A single phenylalanine, lying along a helix with a pair of isoleucines, is the most distinctive residue of this site on the B box-type domain-containing protein of Mytilus galloprovincialis.

Target sequence: MATDQSVLLCDVCQKRHLNKSAEEYCPQCEEALCRECRDHHKLSKWLKSHQTITVDKYNKLPSFIKQISQNYHLEEELLEKVSTLEKTNCREIEEIITKLEDEKEKVDGIQKEVESVKLFASVCKSSWEQRHSKKVFQPMKSTSNKYMTTGA

The starting design is a 75-residue minibinder: MSKEMKRLAKQIKEAVENGDKEALKKKLIEFYKLKRERSQAIANSKMSASKKRKKLEKLFGEFNKVQSYVILNVQ

Modelled complex:
């Protein structure tokens, strides 16, 4: 009794959910091919230059060679891991940008308040100067940027 | 291809041509270890995902050429 797992199956046919025995192996595609798929392979514009070996010869290769060639799934796993890491990083960057935009709105609001205070003070200063001539006072030490406030 | 990959690929080709399966096994193990180290370095680097993918695909293609040569030509 032969099982499909002890005999190489055509990888192309398996994508169609068909279990056909492979007759040749293409190392460049890393695919085992049934006779029909091998014939189509040799007729393909993109694949006709690929060389194949028979499954019988492939099965007689030393196991260390076959084990190395069968580890290609690591390649797809690494490419998917890279894509996943970048999607995660993009989400985190978007969150940072949103926080920075919120802080910018806060700063812009403060700047508008400061400009309003400067305009009001300038009007008051001009009225005072029209009545009393210019007099320059030494700046007084104002309350620091650290005073009792509740922070967010 | 890096200088180390070129050296190993040459040694692998020579082992196949000489029929030296013990040398071939030793050099293929080294070659696979190098593939893993280089692919992990690319994946962990500070480049964009697009650039990482392009470099990984190039690296994997280079390894596939050597592995294909071995499968096609070993006795």
């Amino acid at each position: 009794m032969a099982t499909d797992q002890s005999v190489l199956l055509c990888d192309v046919c398996q994508k169609r959910h068909l279990n056909k025995s492979a007759e040749e192996y293409c190392p460049q595609c890393e695919e085992a091919l049934c006779r029909e798929c091998r014939d189509h392979h040799k007729l393909s514009k993109w694949l006709k230059s690929h060389q194949t070996i028979t499954v019988d010869k492939y099965n007689k290769l030393p196991s260390f060679i076959k084990q190395i060639s069968q580890n290609y799934h690591l390649e797809e796993e690494l490419l998917e891991k890279v894509s996943t890491l970048e999607k995660t990083n993009c989400r985190e960057i978007e969150e940072i940008i949103t926080k920075l935009e919120d802080e910018k709105e806060k700063v812009d609001g403060i700047q508008k308040e400061v400009e309003s205070v400067k305009l009001f003070a300038s009007v008051c200063k001009s009225s005072w100067e029209q009545r009393h001539s210019k007099k320059v006072f030494q700046p007084m030490k104002s309350t620091s940027n650290k005073y009792m406030t509740t922070g967010a | 291809m890096s200088k180390e990959m070129k050296r190993l690929a040459k040694q692998i080709k020579e082992a196949v041509e000489n029929g030296d399966k013990e040398a071939l096994k030793k050099k293929l193990i080294e070659f696979y270890k190098l593939k893993r180290e280089r692919s992990q370095a690319i994946a962990n680097s500070k480049m964009s995902a697009s650039k990482k993918r392009k470099k990984l695909e190039k690296l994997f293609g280079e390894f596939n050429k050597v592995q294909s040569y071995v499968i096609l030509n070993v006795q």

The binder's second helix lies against target F64, I68 and E75, while its third runs from target E86 and L79 to the loop carrying P27 and Q28. All structures and binding outcomes here are computer predictions, not measurements. Each mutant is compared with the parent sequence, the best design at that point.

## Mutant 1: S68→L

It is S68→L, in the third helix, that is tested first: predicted binding worsens. The serine rests on target P27 and hydrogen-bonds to the Q28 backbone, whereas leucine contacts Q51 instead. Binder N64 also loses its bonds to that loop's backbone, suggesting that the larger side chain disturbs a close fit. The swap is dropped.

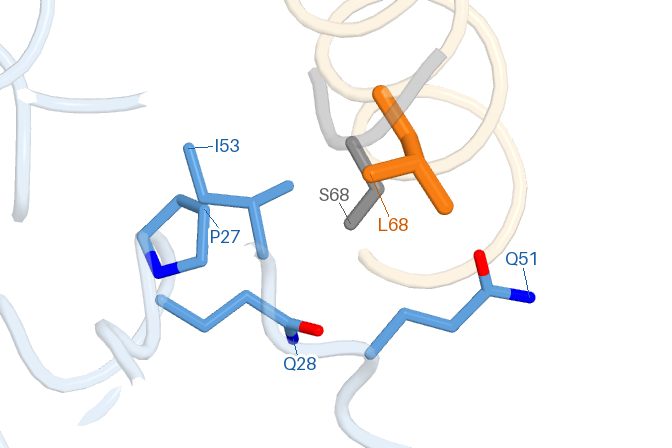
S68→L beside target P27, Q28 and Q51, with the old side chain gray, the new one orange and target residues blue. Here and below, any dashes link polar atoms that lie close in one sampled model; the text follows the consensus of the predictions, so the two can differ.

## Mutant 2: L24→K, S48→T, I71→M

In the L24→K, S48→T and I71→M mutant, predicted recognition of the target is far poorer. No reliable bound arrangement emerges. In the parent sequence, second-helix L24 covers target F64, third-helix I71 meets target P27, I53 and L61, and loop residue S48 has no lasting contact. Altering both hydrophobic contacts may be responsible, but the swaps cannot be separated, and none is kept.

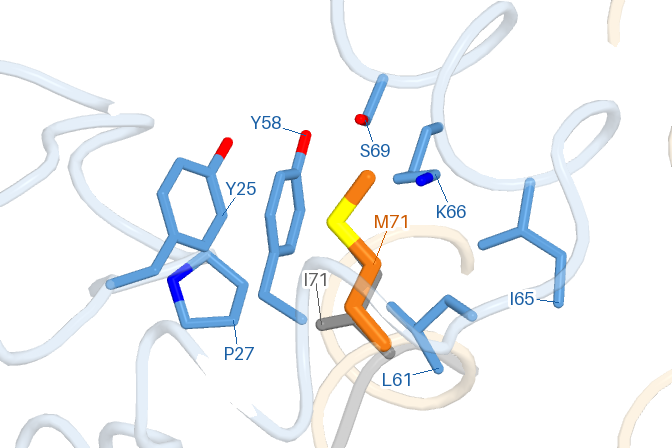
I71→M, laid onto the earlier design's pose, near target P27, L61 and I65.

## Mutant 3: L28→V, A43→R, S48→T

Carrying L28→V, A43→R and S48→T, the binder is predicted to bind much like the parent sequence. Valine in the second helix still reaches target F64 and I68, so a smaller aliphatic group appears adequate. Positions 43 and 48 remain without stable contacts. Binder K35 loses its salt bridge to target E75, while binder F60 exchanges target L79 for Y72. The parent sequence stands.

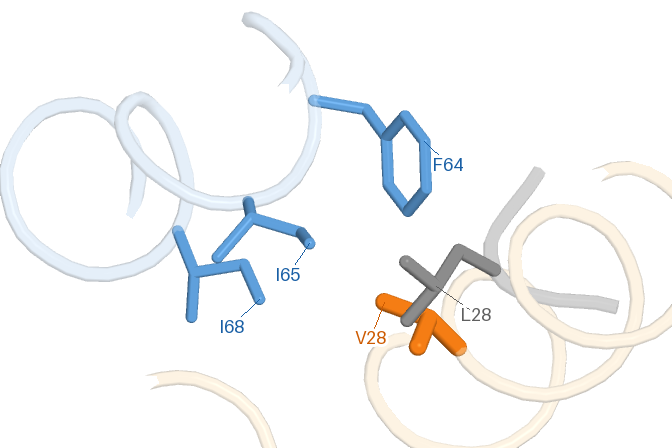
L28→V beside target F64, I65 and I68.

## Mutant 4: R36→E, S39→A, Q67→K

With R36→E, S39→A and Q67→K, predicted binding holds. Third-helix lysine 67 keeps the glutamine's contact with target I68, but trades a hydrogen bond to its backbone for a salt bridge with target E30. In the second helix, position 36 stays out of steady contact and position 39 only grazes target L78. The new charge pair brings no evident net benefit, and the swaps are set aside.

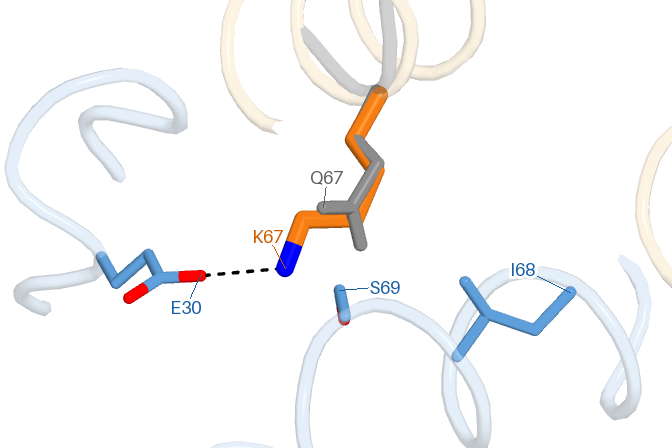
Q67→K with target E30, I68 and S69.

## Mutant 5: L24→E, Q67→G, L72→I

In the L24→E, Q67→G and L72→I mutant, modelled recognition is poorer than in the parent sequence. Glutamate 24 places a charge against the target's F64 ring, glycine 67 gives up the hydrogen bond and packing at target I68, and third-helix isoleucine 72 keeps target P27 and Q51 but loses T52. The binder shifts, parting its L28 from target I68. The ill-matched charge or the helix-weakening glycine could each contribute. All are discarded.

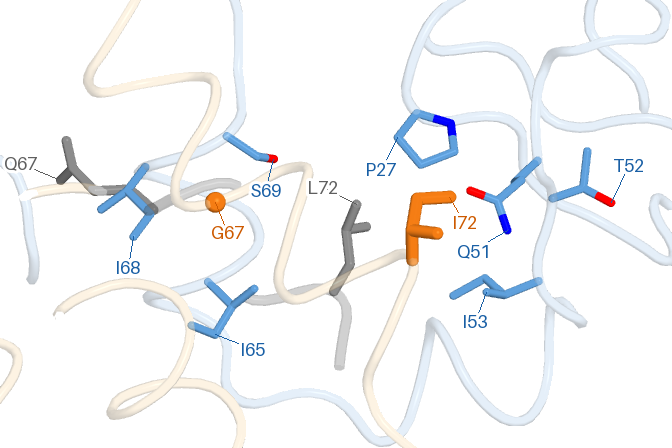
L72→I and Q67→G near target P27, Q51 and I68, with the old binder laid onto the new pose.

## Mutant 6: K21→L

Carrying K21→L in its second helix, the binder is predicted to bind better than the parent sequence. Lysine lies against target P62, whereas leucine only brushes P62 and F64, and binder V74 gains contact with target L61. Removing a charge beside this nonpolar patch may help, although the contacts do not clearly explain the gain. This mutant becomes the parent sequence.

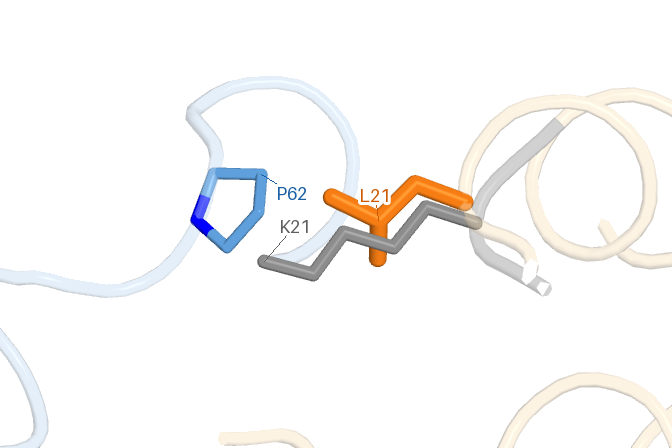
K21→L beside target P62.

## Mutant 7: L21→H, E57→R, V74→A

When L21→H, E57→R and V74→A are combined, predicted binding worsens. Histidine settles against target F64, and third-helix position 57 loses its faint contact with target L79. In the terminal loop, alanine scarcely reaches target L61 and I65, both of which valine covers. That thinner hydrophobic cover is a plausible cause, though not an isolated one. The parent sequence is retained.

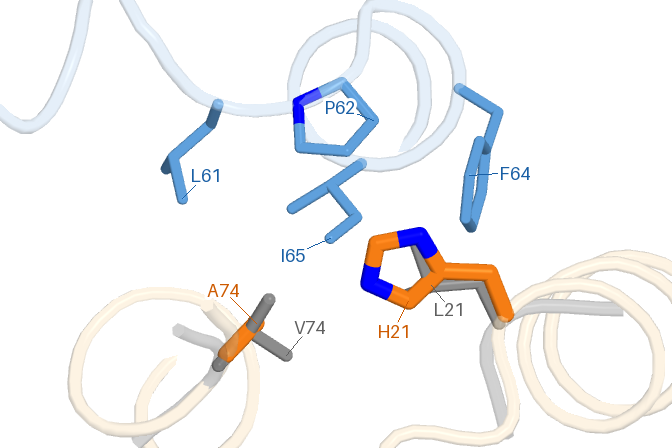
V74→A and L21→H with target L61, P62, F64 and I65.

## Mutant 8: I71→F

In the I71→F mutant, predicted recognition is poorer. The ring keeps target P27 and L61 and adds Y25, Y58 and I65, but leaves I53. Nearby, binder N64 and S68 lose hydrogen bonds to the target's loop backbone, while binder Q67 gains one. The pocket seems to fit isoleucine better, even though phenylalanine touches more of it, and isoleucine stays.

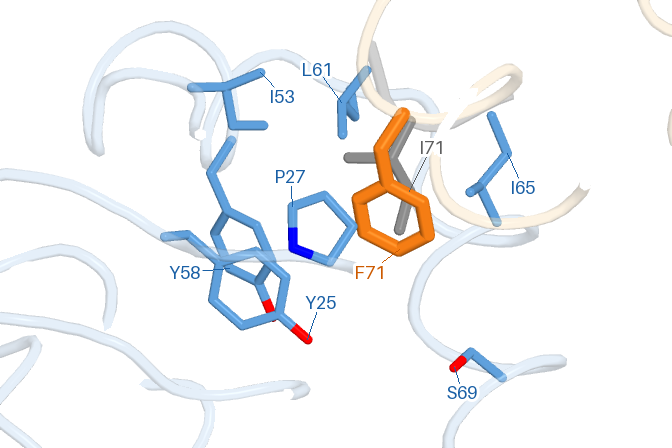
I71→F among target Y25, P27, I53, Y58, L61 and I65.

## Mutant 9: Y32→L

Carrying Y32→L in its second helix, the binder is expected to bind like the parent sequence. Tyrosine only skims target N71 in this background, and leucine is similarly marginal against target I68 and N71. Little is apparently lost or gained, and the tyrosine remains.

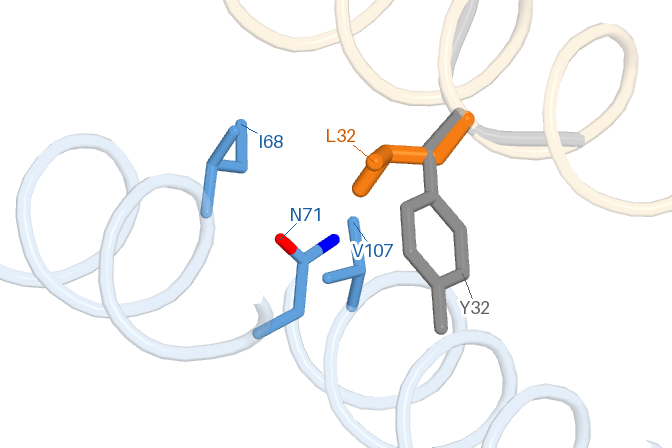
Y32→L near target I68 and N71, with the old binder laid onto the new pose.

## Mutant 10: S68→Q

With S68→Q, predicted binding worsens. Glutamine lies against target P27 and Q28 but does not reproduce the serine's bond to the Q28 backbone, and binder N64 again loses its bonds to the loop. Polarity alone evidently cannot replace serine, so the swap is dropped.

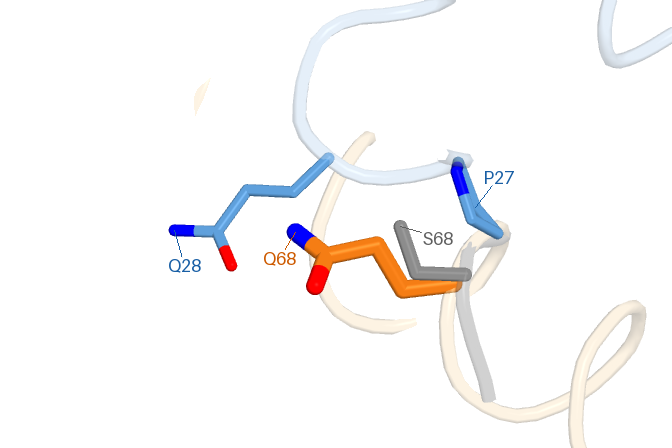
S68→Q beside target P27 and Q28.

## Mutant 11: S68→F

In the S68→F mutant, computed recognition is poorer than in the parent sequence. The ring contacts target P27 and Q28, but the loop bonds from binder positions 64 and 68 disappear, and binder I71 leaves target I53. Aliphatic, polar and aromatic replacements now fare alike, pointing to size as the shared problem. Serine is kept.

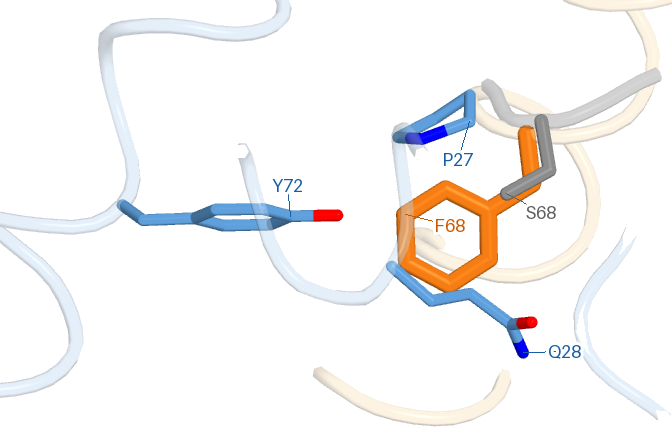
S68→F with target P27, Q28 and Y72.

## Mutant 12: Q67→L

Carrying Q67→L, the binder is predicted to bind better than the parent sequence. The side chain's contact moves from target I68 to S69, and binder N64 and S68 lose their bonds to the target Q28 backbone. In the second helix, K35 stops packing against target E75, but Y32 now contacts and hydrogen-bonds to that glutamate, and R36 forms a salt bridge with it. Leucine may therefore act indirectly, by settling the helices differently. This mutant is the new parent sequence.

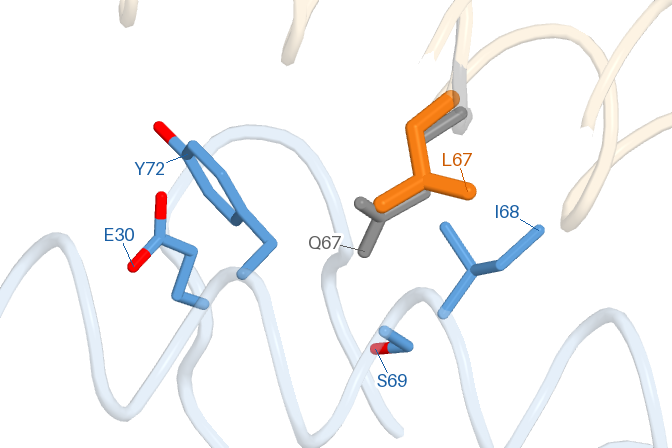
Q67→L with target I68, S69 and Y72.

## Mutant 13: L72→I

When L72→I is made alone, predicted binding holds. Isoleucine retains target P27 and Q51, loses T52 and forms a hydrogen bond from its backbone to target K57. Binder N64 and S68 regain the target Q28 backbone, while N64 releases target P27 and E30. These exchanges appear to cancel, and the parent sequence is unchanged.

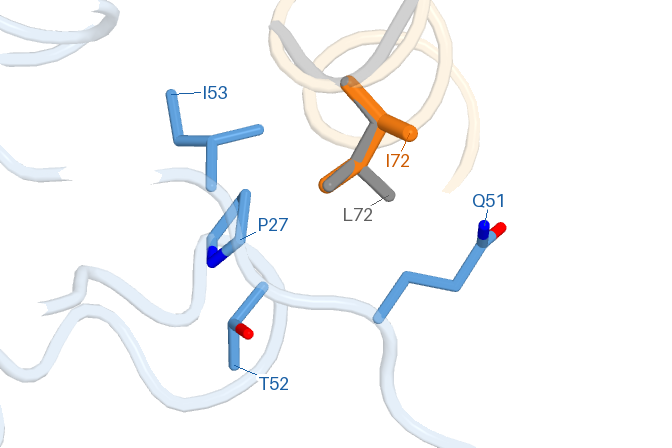
L72→I beside target P27, Q51 and T52.

## Mutant 14: Y32→M

In the Y32→M mutant, predicted recognition is poorer. Tyrosine now spans target I68, N71 and E75, hydrogen-bonding to the glutamate, while methionine has no hydroxyl and reaches only I68. Binder R36 loses its bridge to target E75, and binder F60 leaves target Y72. The contrast with Y32→L suggests that tyrosine matters once it engages E75, although the replacements also differ. Tyrosine stays.

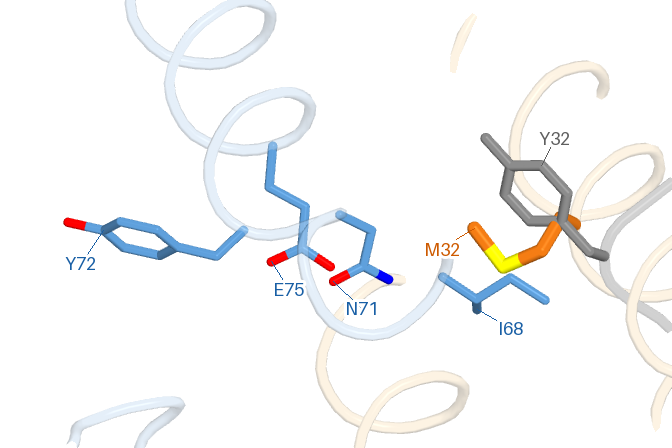
Y32→M with target I68, N71 and E75.

## Mutant 15: L21→R, L56→K, L67→V

Carrying L21→R, L56→K and L67→V, the binder is predicted to bind worse than the parent sequence. Arginine returns a charge to the side of target P62. In the third helix, lysine 56 abandons the leucine's contact with target L79 and hardly reaches E76, while valine 67 still meets target S69. Binder Y32 also leaves target I68 and N71. Charge at formerly nonpolar positions may be the cost, but no swap is singled out, and none is kept.

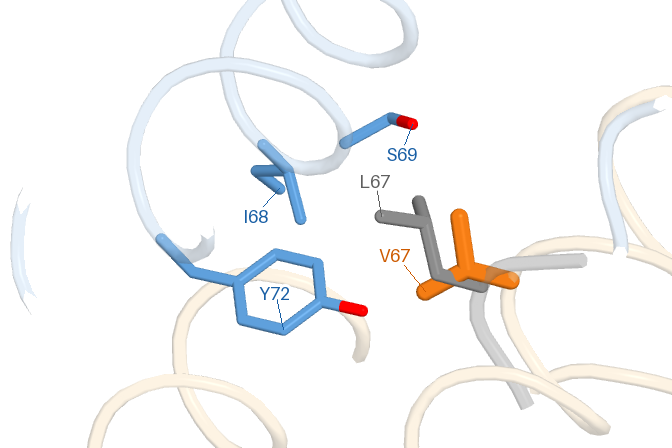
L67→V with target I68, S69 and Y72.

## Mutant 16: L28→W

With L28→W, predicted binding worsens sharply. Leucine touches both target F64 and I68, but tryptophan keeps only I68, and binder F63 loses its own contact with that isoleucine. Since valine is tolerated here in an earlier mutant, the indole is probably too bulky for the space. The swap is discarded.

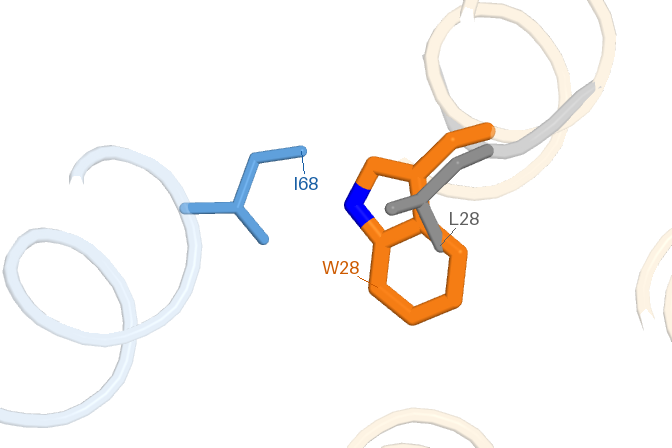
L28→W beside target I68, with the old binder laid onto the new pose.

## Mutant 17: R38→K, N64→K, L72→I

In the R38→K, N64→K and L72→I mutant, predicted recognition improves over the parent sequence. Third-helix asparagine 64 hydrogen-bonds to target E30 and the P27 backbone. Lysine instead bonds to the Q28 backbone, keeps contact with target Y72 and forms salt bridges with E30 and E76. Second-helix position 38 has no stable contact either way, and isoleucine 72 again bonds through its backbone to target K57. As L72→I alone is neutral, a positive charge between the glutamates is the likeliest explanation, though it is not tested separately. All three swaps are carried forward.

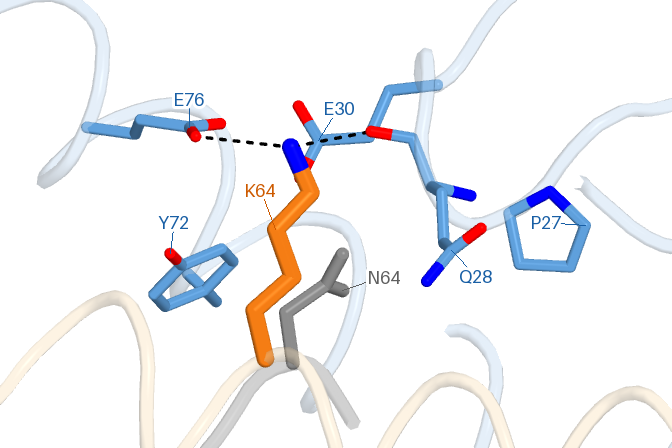
N64→K among target Q28, E30, Y72 and E76.

## What the target favors

The best design overall is this last mutant, carrying K21→L, R38→K, N64→K, Q67→L and L72→I. It has a confidently modelled interface and is predicted to bind far better than the starting design.

Final sequence: MSKEMKRLAKQIKEAVENGDLEALKKKLIEFYKLKREKSQAIANSKMSASKKRKKLEKLFGEFKKVLSYVIINVQ

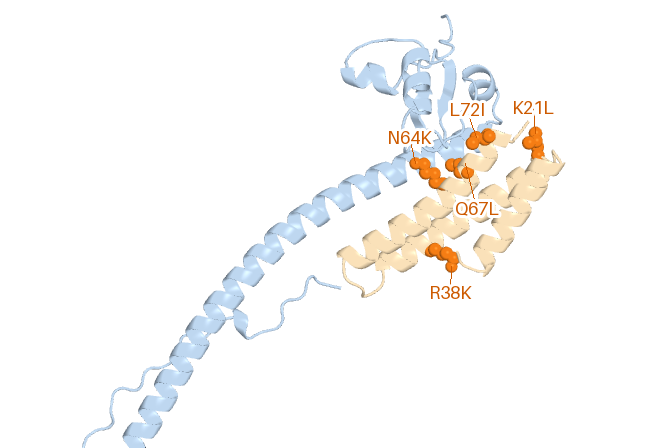
The final complex, with the target pale blue, the binder pale orange and side chains that differ from the start as orange spheres.

The predictions favor moderately sized aliphatic side chains over the target's nonpolar patches: binder L24 and L28 at target F64 and I68, binder I71 at target P27 and L61, binder V70 and V74 at target I65, and binder L56 at target L79. Leucine is preferred at binder positions 21 and 67, and either leucine or isoleucine serves at 72. Binder F60 and F63 supply aromatic packing around target Y72.

The target's glutamates are paired with positive charges and hydrogen-bond donors: E75 with binder Y32, K35 and R36, E30 and E76 with binder K64, and E86 with binder R53.

The predictions disfavor enlarging binder S68, placing bulky rings at binder positions 28 or 71, and removing binder Y32 once it engages target E75. Less certainly, because these swaps occur only in combination, they argue against charges at binder positions 24 and 56 and against shortening binder V74.